# A nanobody against a Sphingobacterium KTSC domain

The target is a KTSC domain-containing protein from Sphingobacterium.

Target sequence: MMNFNRKFEHTVDGKQILFDVTYDPSTHHFQVLENGQEVGYLLKFDMTQRVWSTEGTVEPALPAEELALLVQKNFGHFV

Starting nanobody, numbered sequentially rather than by an antibody scheme: QVQLVESGGGLAQAGGSLRLSCAASGRTFSNYLMAWFRQPPGKEREFVAAGIWSGGETYYADSVKGRFTISRDNAKNTVYLQMNSLKPEDTAVYYCAADDNPLLIILPGYRYWGQGTQVTVSS

Computed backbone of the complex, before any changes:
């Protein structure tokens, strides 16, 4: 069974934030929850405009491009 | 204009090995993200491995970590996928992909794709 959820911590402006991220392989979007919040945001890549963005009412702790790198690093293994 | 041509696919037994090649032509690729994706029968295309052409970081799907290795030979403009400890679940058409956006990593929105090469692993 593939694991599409990752939890990891990252420091932003001196504060450690717990990221709880779920990847949807059918849409290629990432659902992000910060610090155990019940509502989060969607991190997505627009295939036509070729830009990363976030969608939702919760303000992300990081800009979309920084989130994109951070999130994807936690779904792969670095060598 | 970029062209990618995969080769090296074929039949293998579980536990065996294959090495895929992706010959690239066209522009200089020094900052390109190069990747392998695969499409198992009846499933969507899924990420396998990626790396920056000029070296540095590499990335692997959990399902292939420790078994597959992405590498390059800059003199031959070729990217490789060494596949060891093959499993029947590795059966798929394998695609080489490239993009100048280094943030695509696991996403299938790469601009350039090869034609694919079939890998079949029997038990």
């Amino acid at each position: 069974m593939m694991n599409f959820n990752r939890k990891f911590e990252h420091t932003v402006d001196g504060k450690q934030i717990l990221f709880d991220v779920t990847y949807d392989p059918s849409t290629h979007h990432f659902q992000v929850l910060e610090n155990g919040q019940e509502v989060g945001y969607l991190l997505k890549f627009d295939m036509t405009q070729r830009v990363w963005s976030t969608e939702g009412t919760v303000e992300p702790a990081l800009p979309a491009e920084e989130l994109a790198l951070l999130v994807q690093k936690n779904f792969g293994h670095f060598v | 204009q970029v062209q990618l041509v995969e080769s090296g696919g074929g039949l293998a037994q579980a536990g065996g090995s294959l090495r895929l090649s992706c010959a690239a032509s066209g522009r200089t690729f020094s900052n390109y993200l190069m990747a392998w994706f695969r499409q198992p029968p009846g499933k969507e295309r899924e990420f396998v491995a990626a790396g920056i052409w000029s070296g540095g970081e590499t990335y692997y799907a959990d399902s292939v970590k420790g078994r597959f290795t992405i590498s390059r030979d800059n003199a031959k403009n070729t990217v490789y996928l060494q596949m060891n400890s093959l499993k029947p679940e590795d059966t798929a058409v394998y695609y080489c992909a490239a993009d100048d956006n280094p943030l695509l990593i696991i996403l299938p929105g790469y601009r350039y794709w090869g034609q694919g090469t079939q890998v079949t692993v029997s038990s």

All structures and binding outcomes here are predicted, not measured.

## CDR3 near the target's Arg50, and CDR2

Q: Binder Gly109, in CDR3, makes a backbone hydrogen bond to target Arg50. What is the predicted outcome of Gly109Phe?

A: A large improvement, and this variant becomes the parent, the design that later swaps build on. Phe109 keeps the bond and packs against target His28, Phe45 and Met47, probably covering a largely nonpolar patch that glycine cannot reach. Binder Thr58 also gains a backbone hydrogen bond with target Val79, while binder Leu107 shifts from target Phe45 to Tyr23.

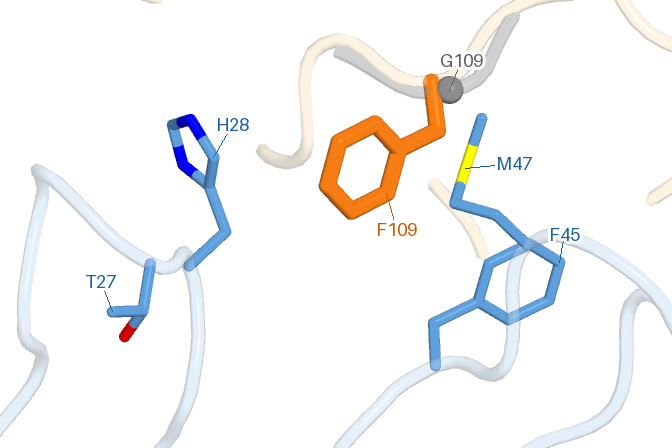
Gly109Phe, with the old side chain in gray, the new one in orange and target Thr27, His28, Phe45 and Met47 in blue. Only one of the repeated predictions is pictured each time, with dashes for its possible hydrogen bonds; a bond that most other predictions lack is treated as absent in the text.

Q: Suppose I can only afford variants predicted to improve binding. Does Gly55Arg, at a CDR2 position with no steady target contact, qualify?

A: It doesn't; predicted binding is flat, and the parent stays. Arginine finds no lasting partner either.

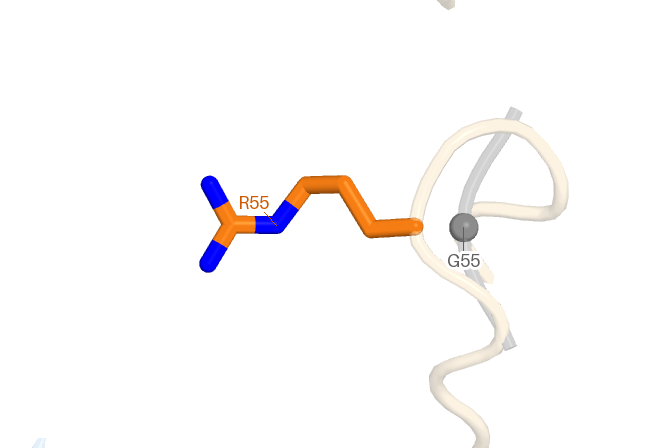
Gly55Arg, with no target residue close enough to be drawn.

Q: Binder Arg111, in CDR3, lies close to the like-charged target Arg50. Does Arg111Leu favour predicted binding or disfavour it?

A: Neither, it seems, so the swap is not kept. Leu111 packs against Arg50, and binder Glu57 and Tyr59 pick up contacts with target Lys73. The neighbouring positive charges were apparently costing little.

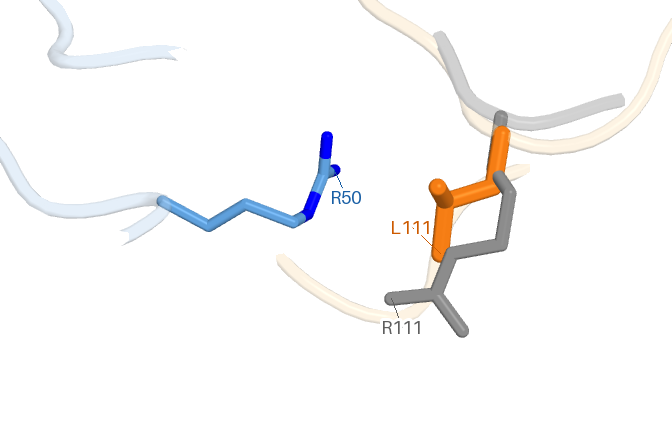
Arg111Leu beside target Arg50.

## CDR3 at the target's Gln72 and Arg50

Q: Binder Ile106 packs against target Phe30 and Gln72, and its backbone hydrogen-bonds to Gln72. What is the predicted outcome of Ile106His?

A: A large reduction, and the variant cannot be placed confidently on the target. A flat, polar ring is probably a poor substitute for isoleucine beside Phe30.

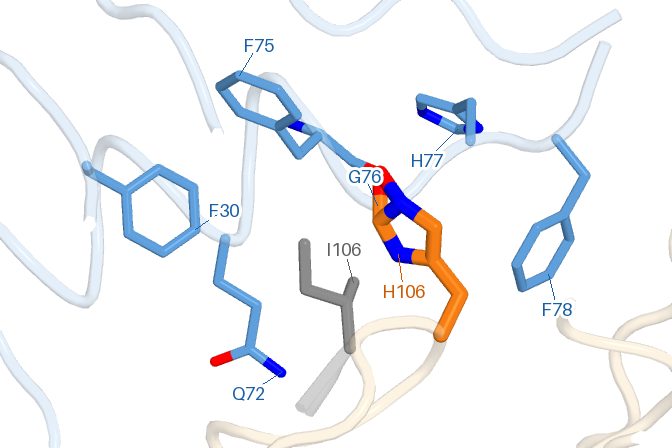
Ile106His with target Phe30, Gln72 and Phe75 to Phe78.

Q: Binder Ile105 rests against target Gln72. If only predicted gains are worth paying for, does Ile105Tyr qualify?

A: It doesn't; predicted binding falls sharply. Tyr105 touches target Leu69 as well as Gln72, so lost contact is not the explanation. Isoleucine's shape may suit the loop where it meets this helix.

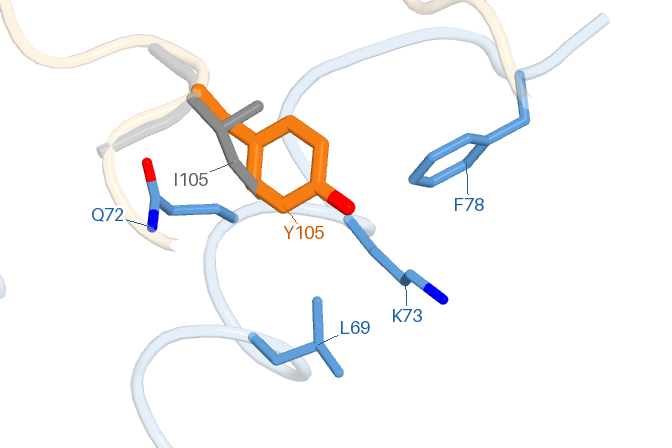
Ile105Tyr with target Leu69, Gln72, Lys73 and Phe78.

Q: Binder Asp99 forms a salt bridge with target Arg50. Does Asp99Glu favour predicted binding or disfavour it?

A: Disfavours it. The bridge survives, and binder Ile105 even gains a backbone hydrogen bond to target Gln72. The longer side chain may hold the same charge in a less comfortable geometry.

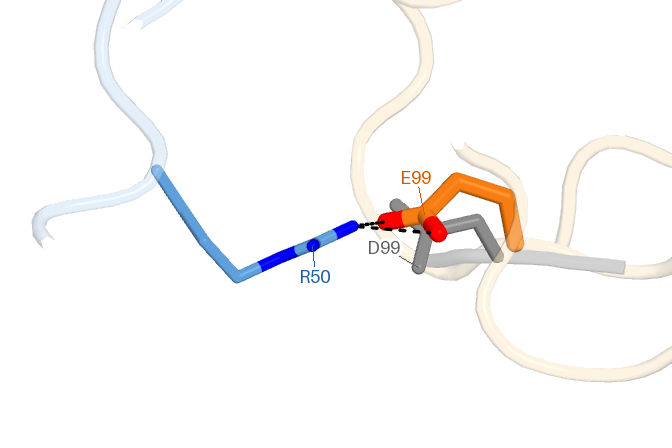
Asp99Glu beside target Arg50.

## CDR2 and the target's C-terminal stretch

Q: Binder Tyr59, in CDR2, packs against target Phe78. What is the predicted outcome of Tyr59Gln?

A: No meaningful shift, and the parent stays. Gln59 still touches Phe78 and hydrogen-bonds to the backbone of target Gln72 and Phe75. Those bonds may merely repay the cost of taking an amide out of water.

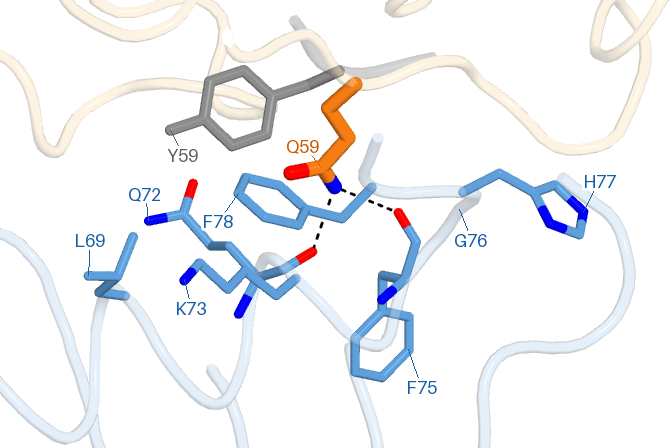
Tyr59Gln with target Leu69, Gln72, Lys73 and Phe75 to Phe78.

Q: My budget covers only predicted improvements. Does Tyr59Leu, replacing that same ring against target Phe78, qualify?

A: It qualifies; predicted binding goes up, and the new parent carries both Leu59 and Phe109. Leucine packs against target Lys73, Gly76, His77 and Phe78, and binder Ile52 now reaches Phe78 too. It seems to settle into this stretch more snugly than tyrosine does.

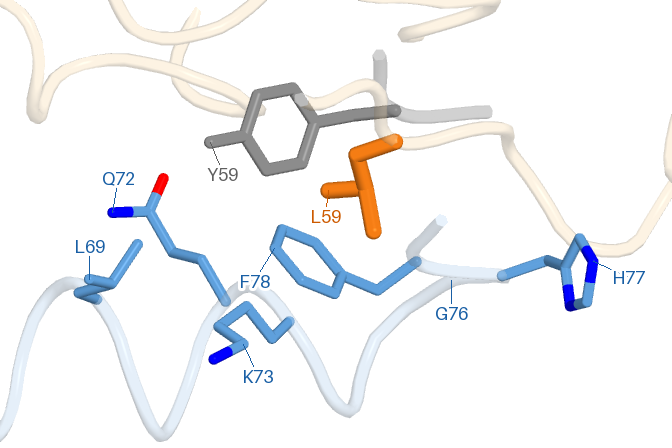
Tyr59Leu with target Leu69, Gln72, Lys73, Gly76, His77 and Phe78.

## Along CDR3

Q: Binder Asn101 only grazes target Phe45 and Arg50. Does Asn101Asp favour predicted binding or disfavour it?

A: Disfavours it. Asp101 stays just as peripheral and forms no salt bridge with Arg50. The contacts don't explain the loss, though asparagine may help shape the loop.

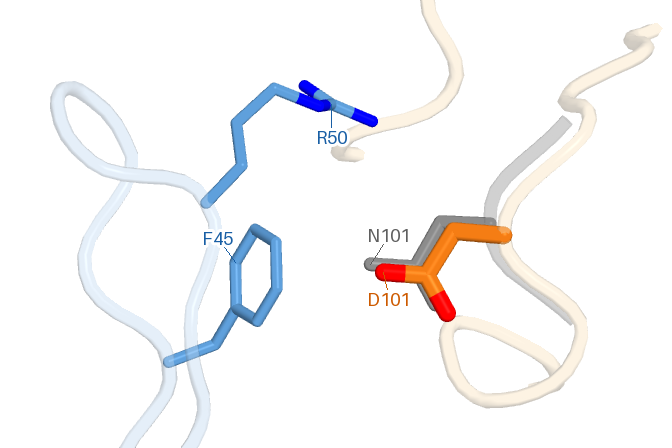
Asn101Asp near target Phe45 and Arg50.

Q: What is the predicted outcome of Asp99Phe, at the binder position that forms a salt bridge with target Arg50?

A: A large reduction, with no reliable model of the complex. Phenylalanine cannot form the bridge and adds bulk. Together with the glutamate variant, this suggests that both charge and short length matter.

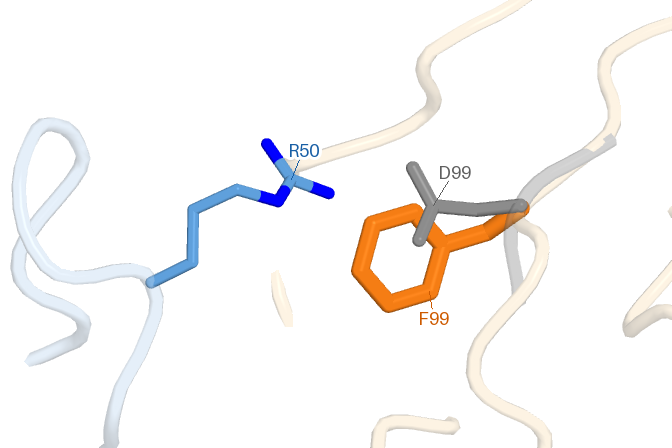
Asp99Phe laid onto the parent's pose, beside target Arg50.

Q: Binder Pro108 packs against target His28. Does Pro108Asp make a shortlist limited to predicted gains?

A: It doesn't; predicted binding drops steeply. Asp108 hardly reaches His28, and binder Tyr60 stops packing against target His77. Proline probably supplies both a nonpolar surface and a stiff backbone, and aspartate offers neither.

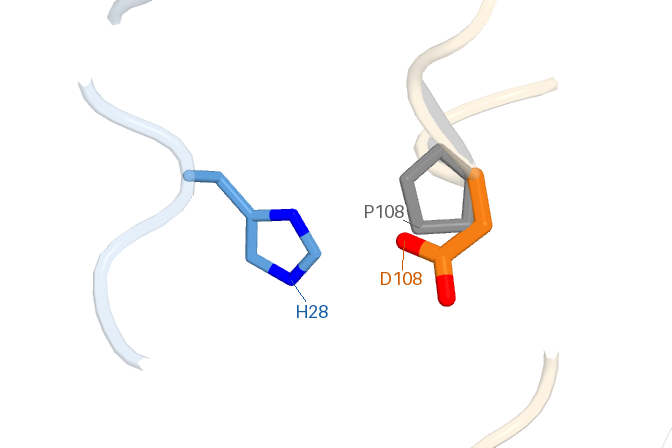
Pro108Asp beside target His28.

Q: Binder Phe109 packs against target His28, Phe45 and Met47. Does Phe109Gly favour predicted binding or disfavour it?

A: Disfavours it. Glycine offers only a backbone hydrogen bond to target Arg50, and binder Leu107 moves back from target Tyr23 to Phe45. The ring appears to remain useful with Leu59 in place.

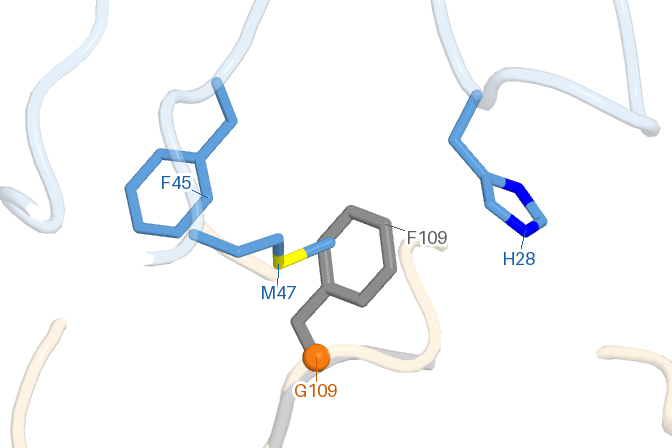
Phe109Gly with target His28, Phe45 and Met47.

Q: What is the predicted outcome of Ile105Ser, where the binder's isoleucine leans on target Gln72?

A: A large reduction, although Ser105 hydrogen-bonds to Gln72. Since small serine and bulky tyrosine both fare badly, the position seems to need a medium-sized nonpolar side chain.

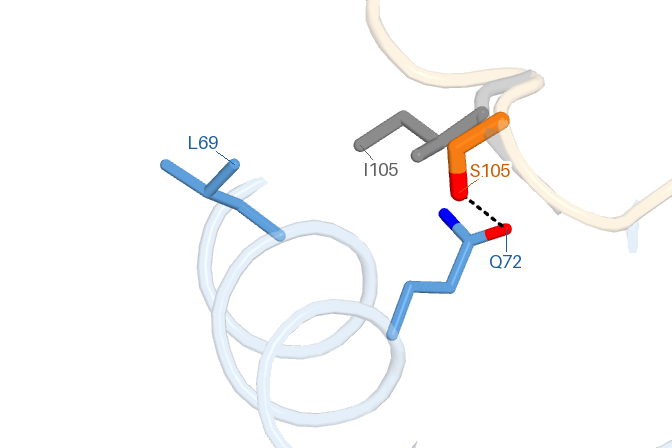
Ile105Ser with target Leu69 and Gln72.

Q: In the current parent, binder Arg111 packs against target Arg50. If I order only predicted improvements, does Arg111Phe qualify?

A: It doesn't; predicted binding is far weaker, and the binding arrangement becomes uncertain. Leucine was tolerated in the previous parent, so the rigid ring is a likelier cause than the lost charge.

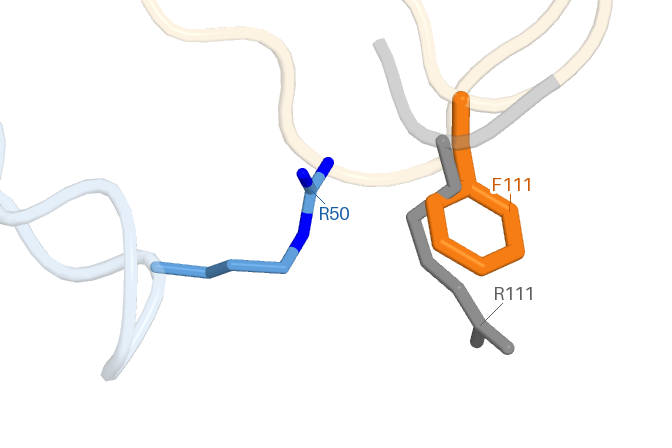
Arg111Phe beside target Arg50.

## Across CDR2 and CDR3

Q: Binder Leu59 packs against target Lys73, Gly76, His77 and Phe78. Does Leu59Gly favour predicted binding or disfavour it?

A: Disfavours it. Gly59 only brushes Gly76, His77 and Phe78, and binder Tyr60 loses its packing on His77. Binder Glu57 gains a salt bridge to Lys73 and binder Asp62 a hydrogen bond to His77, but these apparently cannot replace leucine's packing.

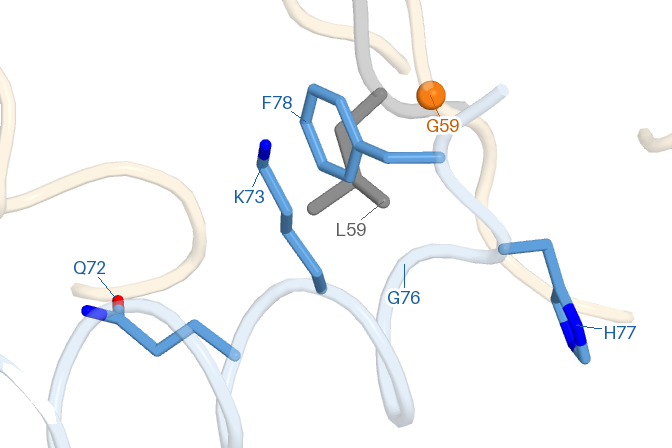
Leu59Gly with target Gln72, Lys73, Gly76, His77 and Phe78.

Q: What is the predicted outcome of Asn101Phe, at the CDR3 position in faint contact with target Phe45 and Arg50?

A: A large reduction, and no trustworthy pose emerges. With aspartate also unfavourable, asparagine may be supporting the loop's shape, a role that its sparse target contacts would not reveal.

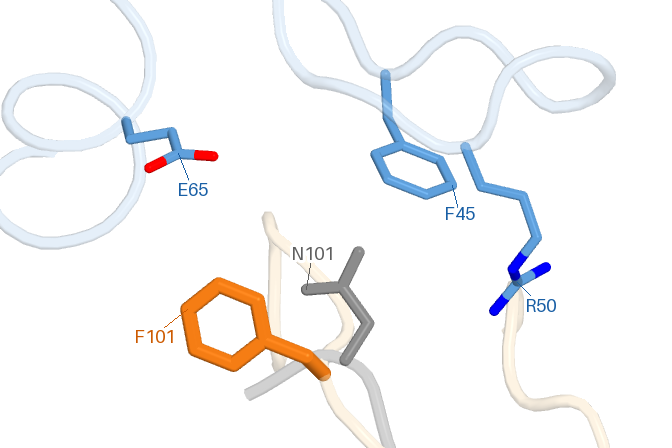
Asn101Phe laid onto the parent's pose, with target Phe45, Arg50 and Glu65.

Q: Binder Ile106 packs against target Phe30 and Gln72, with a backbone hydrogen bond to the latter. Does Ile106Phe earn a place among predicted gains?

A: It doesn't; predicted binding goes down a long way. Phe106 keeps those contacts and adds target Tyr23 and Phe75, but binder Leu107 loses Phe30. As with histidine, a ring seems to fit poorly, here perhaps by displacing its neighbour.

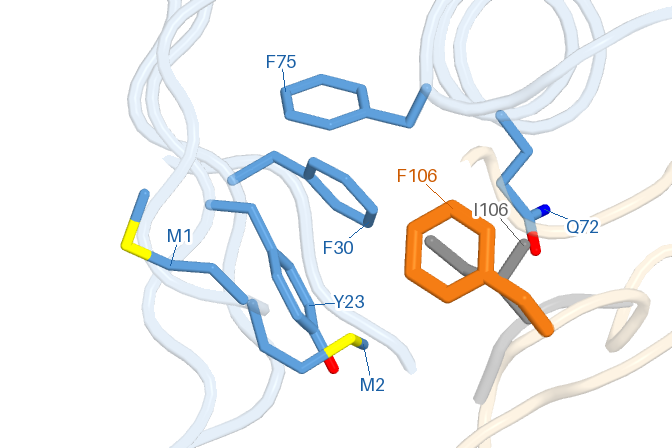
Ile106Phe with target Met1, Met2, Tyr23, Phe30, Gln72 and Phe75.

Q: Does Leu59Ile, where the binder's leucine meets target Lys73 and Gly76 to Phe78, favour predicted binding or disfavour it?

A: Disfavours it. Ile59 packs only against Gly76, and the neighbouring binder residues shift as they do with glycine. Branching next to the backbone probably denies isoleucine the reach of leucine.

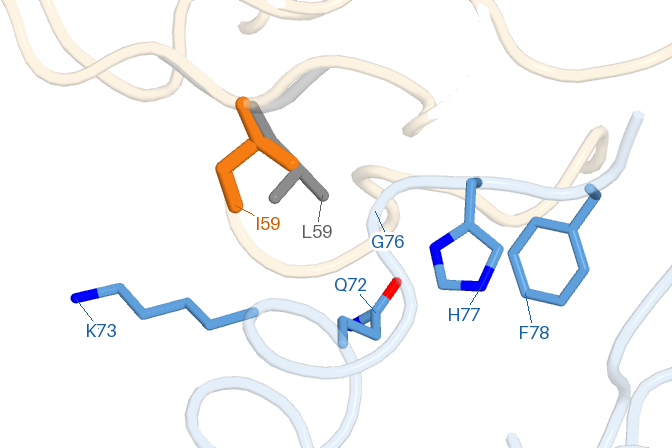
Leu59Ile with target Gln72, Lys73, Gly76, His77 and Phe78.

Q: Binder Leu103 packs against target Trp52, Glu65 and Leu69, with backbone hydrogen bonds to Trp52 and Gln72. What is the predicted outcome of Leu103Ile?

A: A reduction. Ile103 keeps all the same partners, so the contacts leave the loss unexplained. The altered branching may fit less closely.

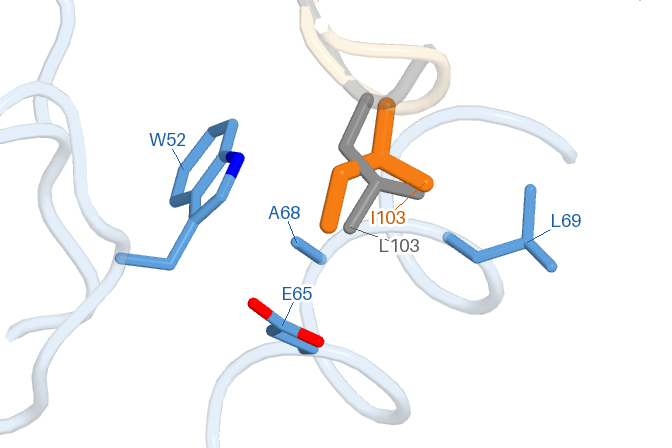
Leu103Ile with target Trp52, Glu65, Ala68 and Leu69.

## What this target wants from a binder

The best design carries Gly109Phe and Tyr59Leu. It is predicted to bind far better than the starting nanobody, with a confidently modelled interface.

Final sequence: QVQLVESGGGLAQAGGSLRLSCAASGRTFSNYLMAWFRQPPGKEREFVAAGIWSGGETLYADSVKGRFTISRDNAKNTVYLQMNSLKPEDTAVYYCAADDNPLLIILPFYRYWGQGTQVTVSS

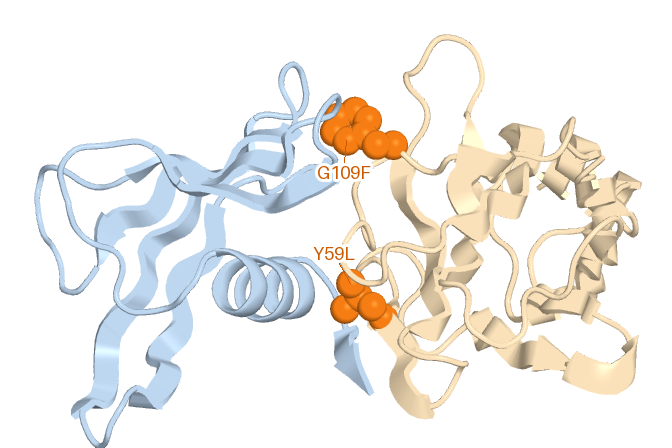
The whole final complex, with the target in pale blue, the binder in pale orange and the side chains that differ from the start as orange spheres.

The predictions favour a nonpolar CDR3 with closely fitted shapes. Binder Leu103 lies against target Trp52 and Leu69, Ile105 and Ile106 against Gln72, and Pro108 against His28, while Phe109 covers His28, Phe45 and Met47. Binder Leu104 and Leu107, never swapped, add packing on the target's aromatic residues. Nearby, the predictions favour the binder's short, acidic Asp99 opposite target Arg50 and its neutral Asn101.

At the target's C-terminal stretch, they favour leucine at binder position 59, packed against Lys73 and Gly76 to Phe78. It is flanked by backbone hydrogen bonds from binder Thr58 and Tyr60 to target Val79 and His77.

The predictions argue against rings at binder positions 99, 101, 105, 106 and 111, serine at 105, aspartate at 101 or 108, glutamate at 99, glycine at 59 or 109, and isoleucine in place of leucine at 59 or 103. Extra contacts alone are a poor guide, since several variants gain them and are still predicted to bind less well.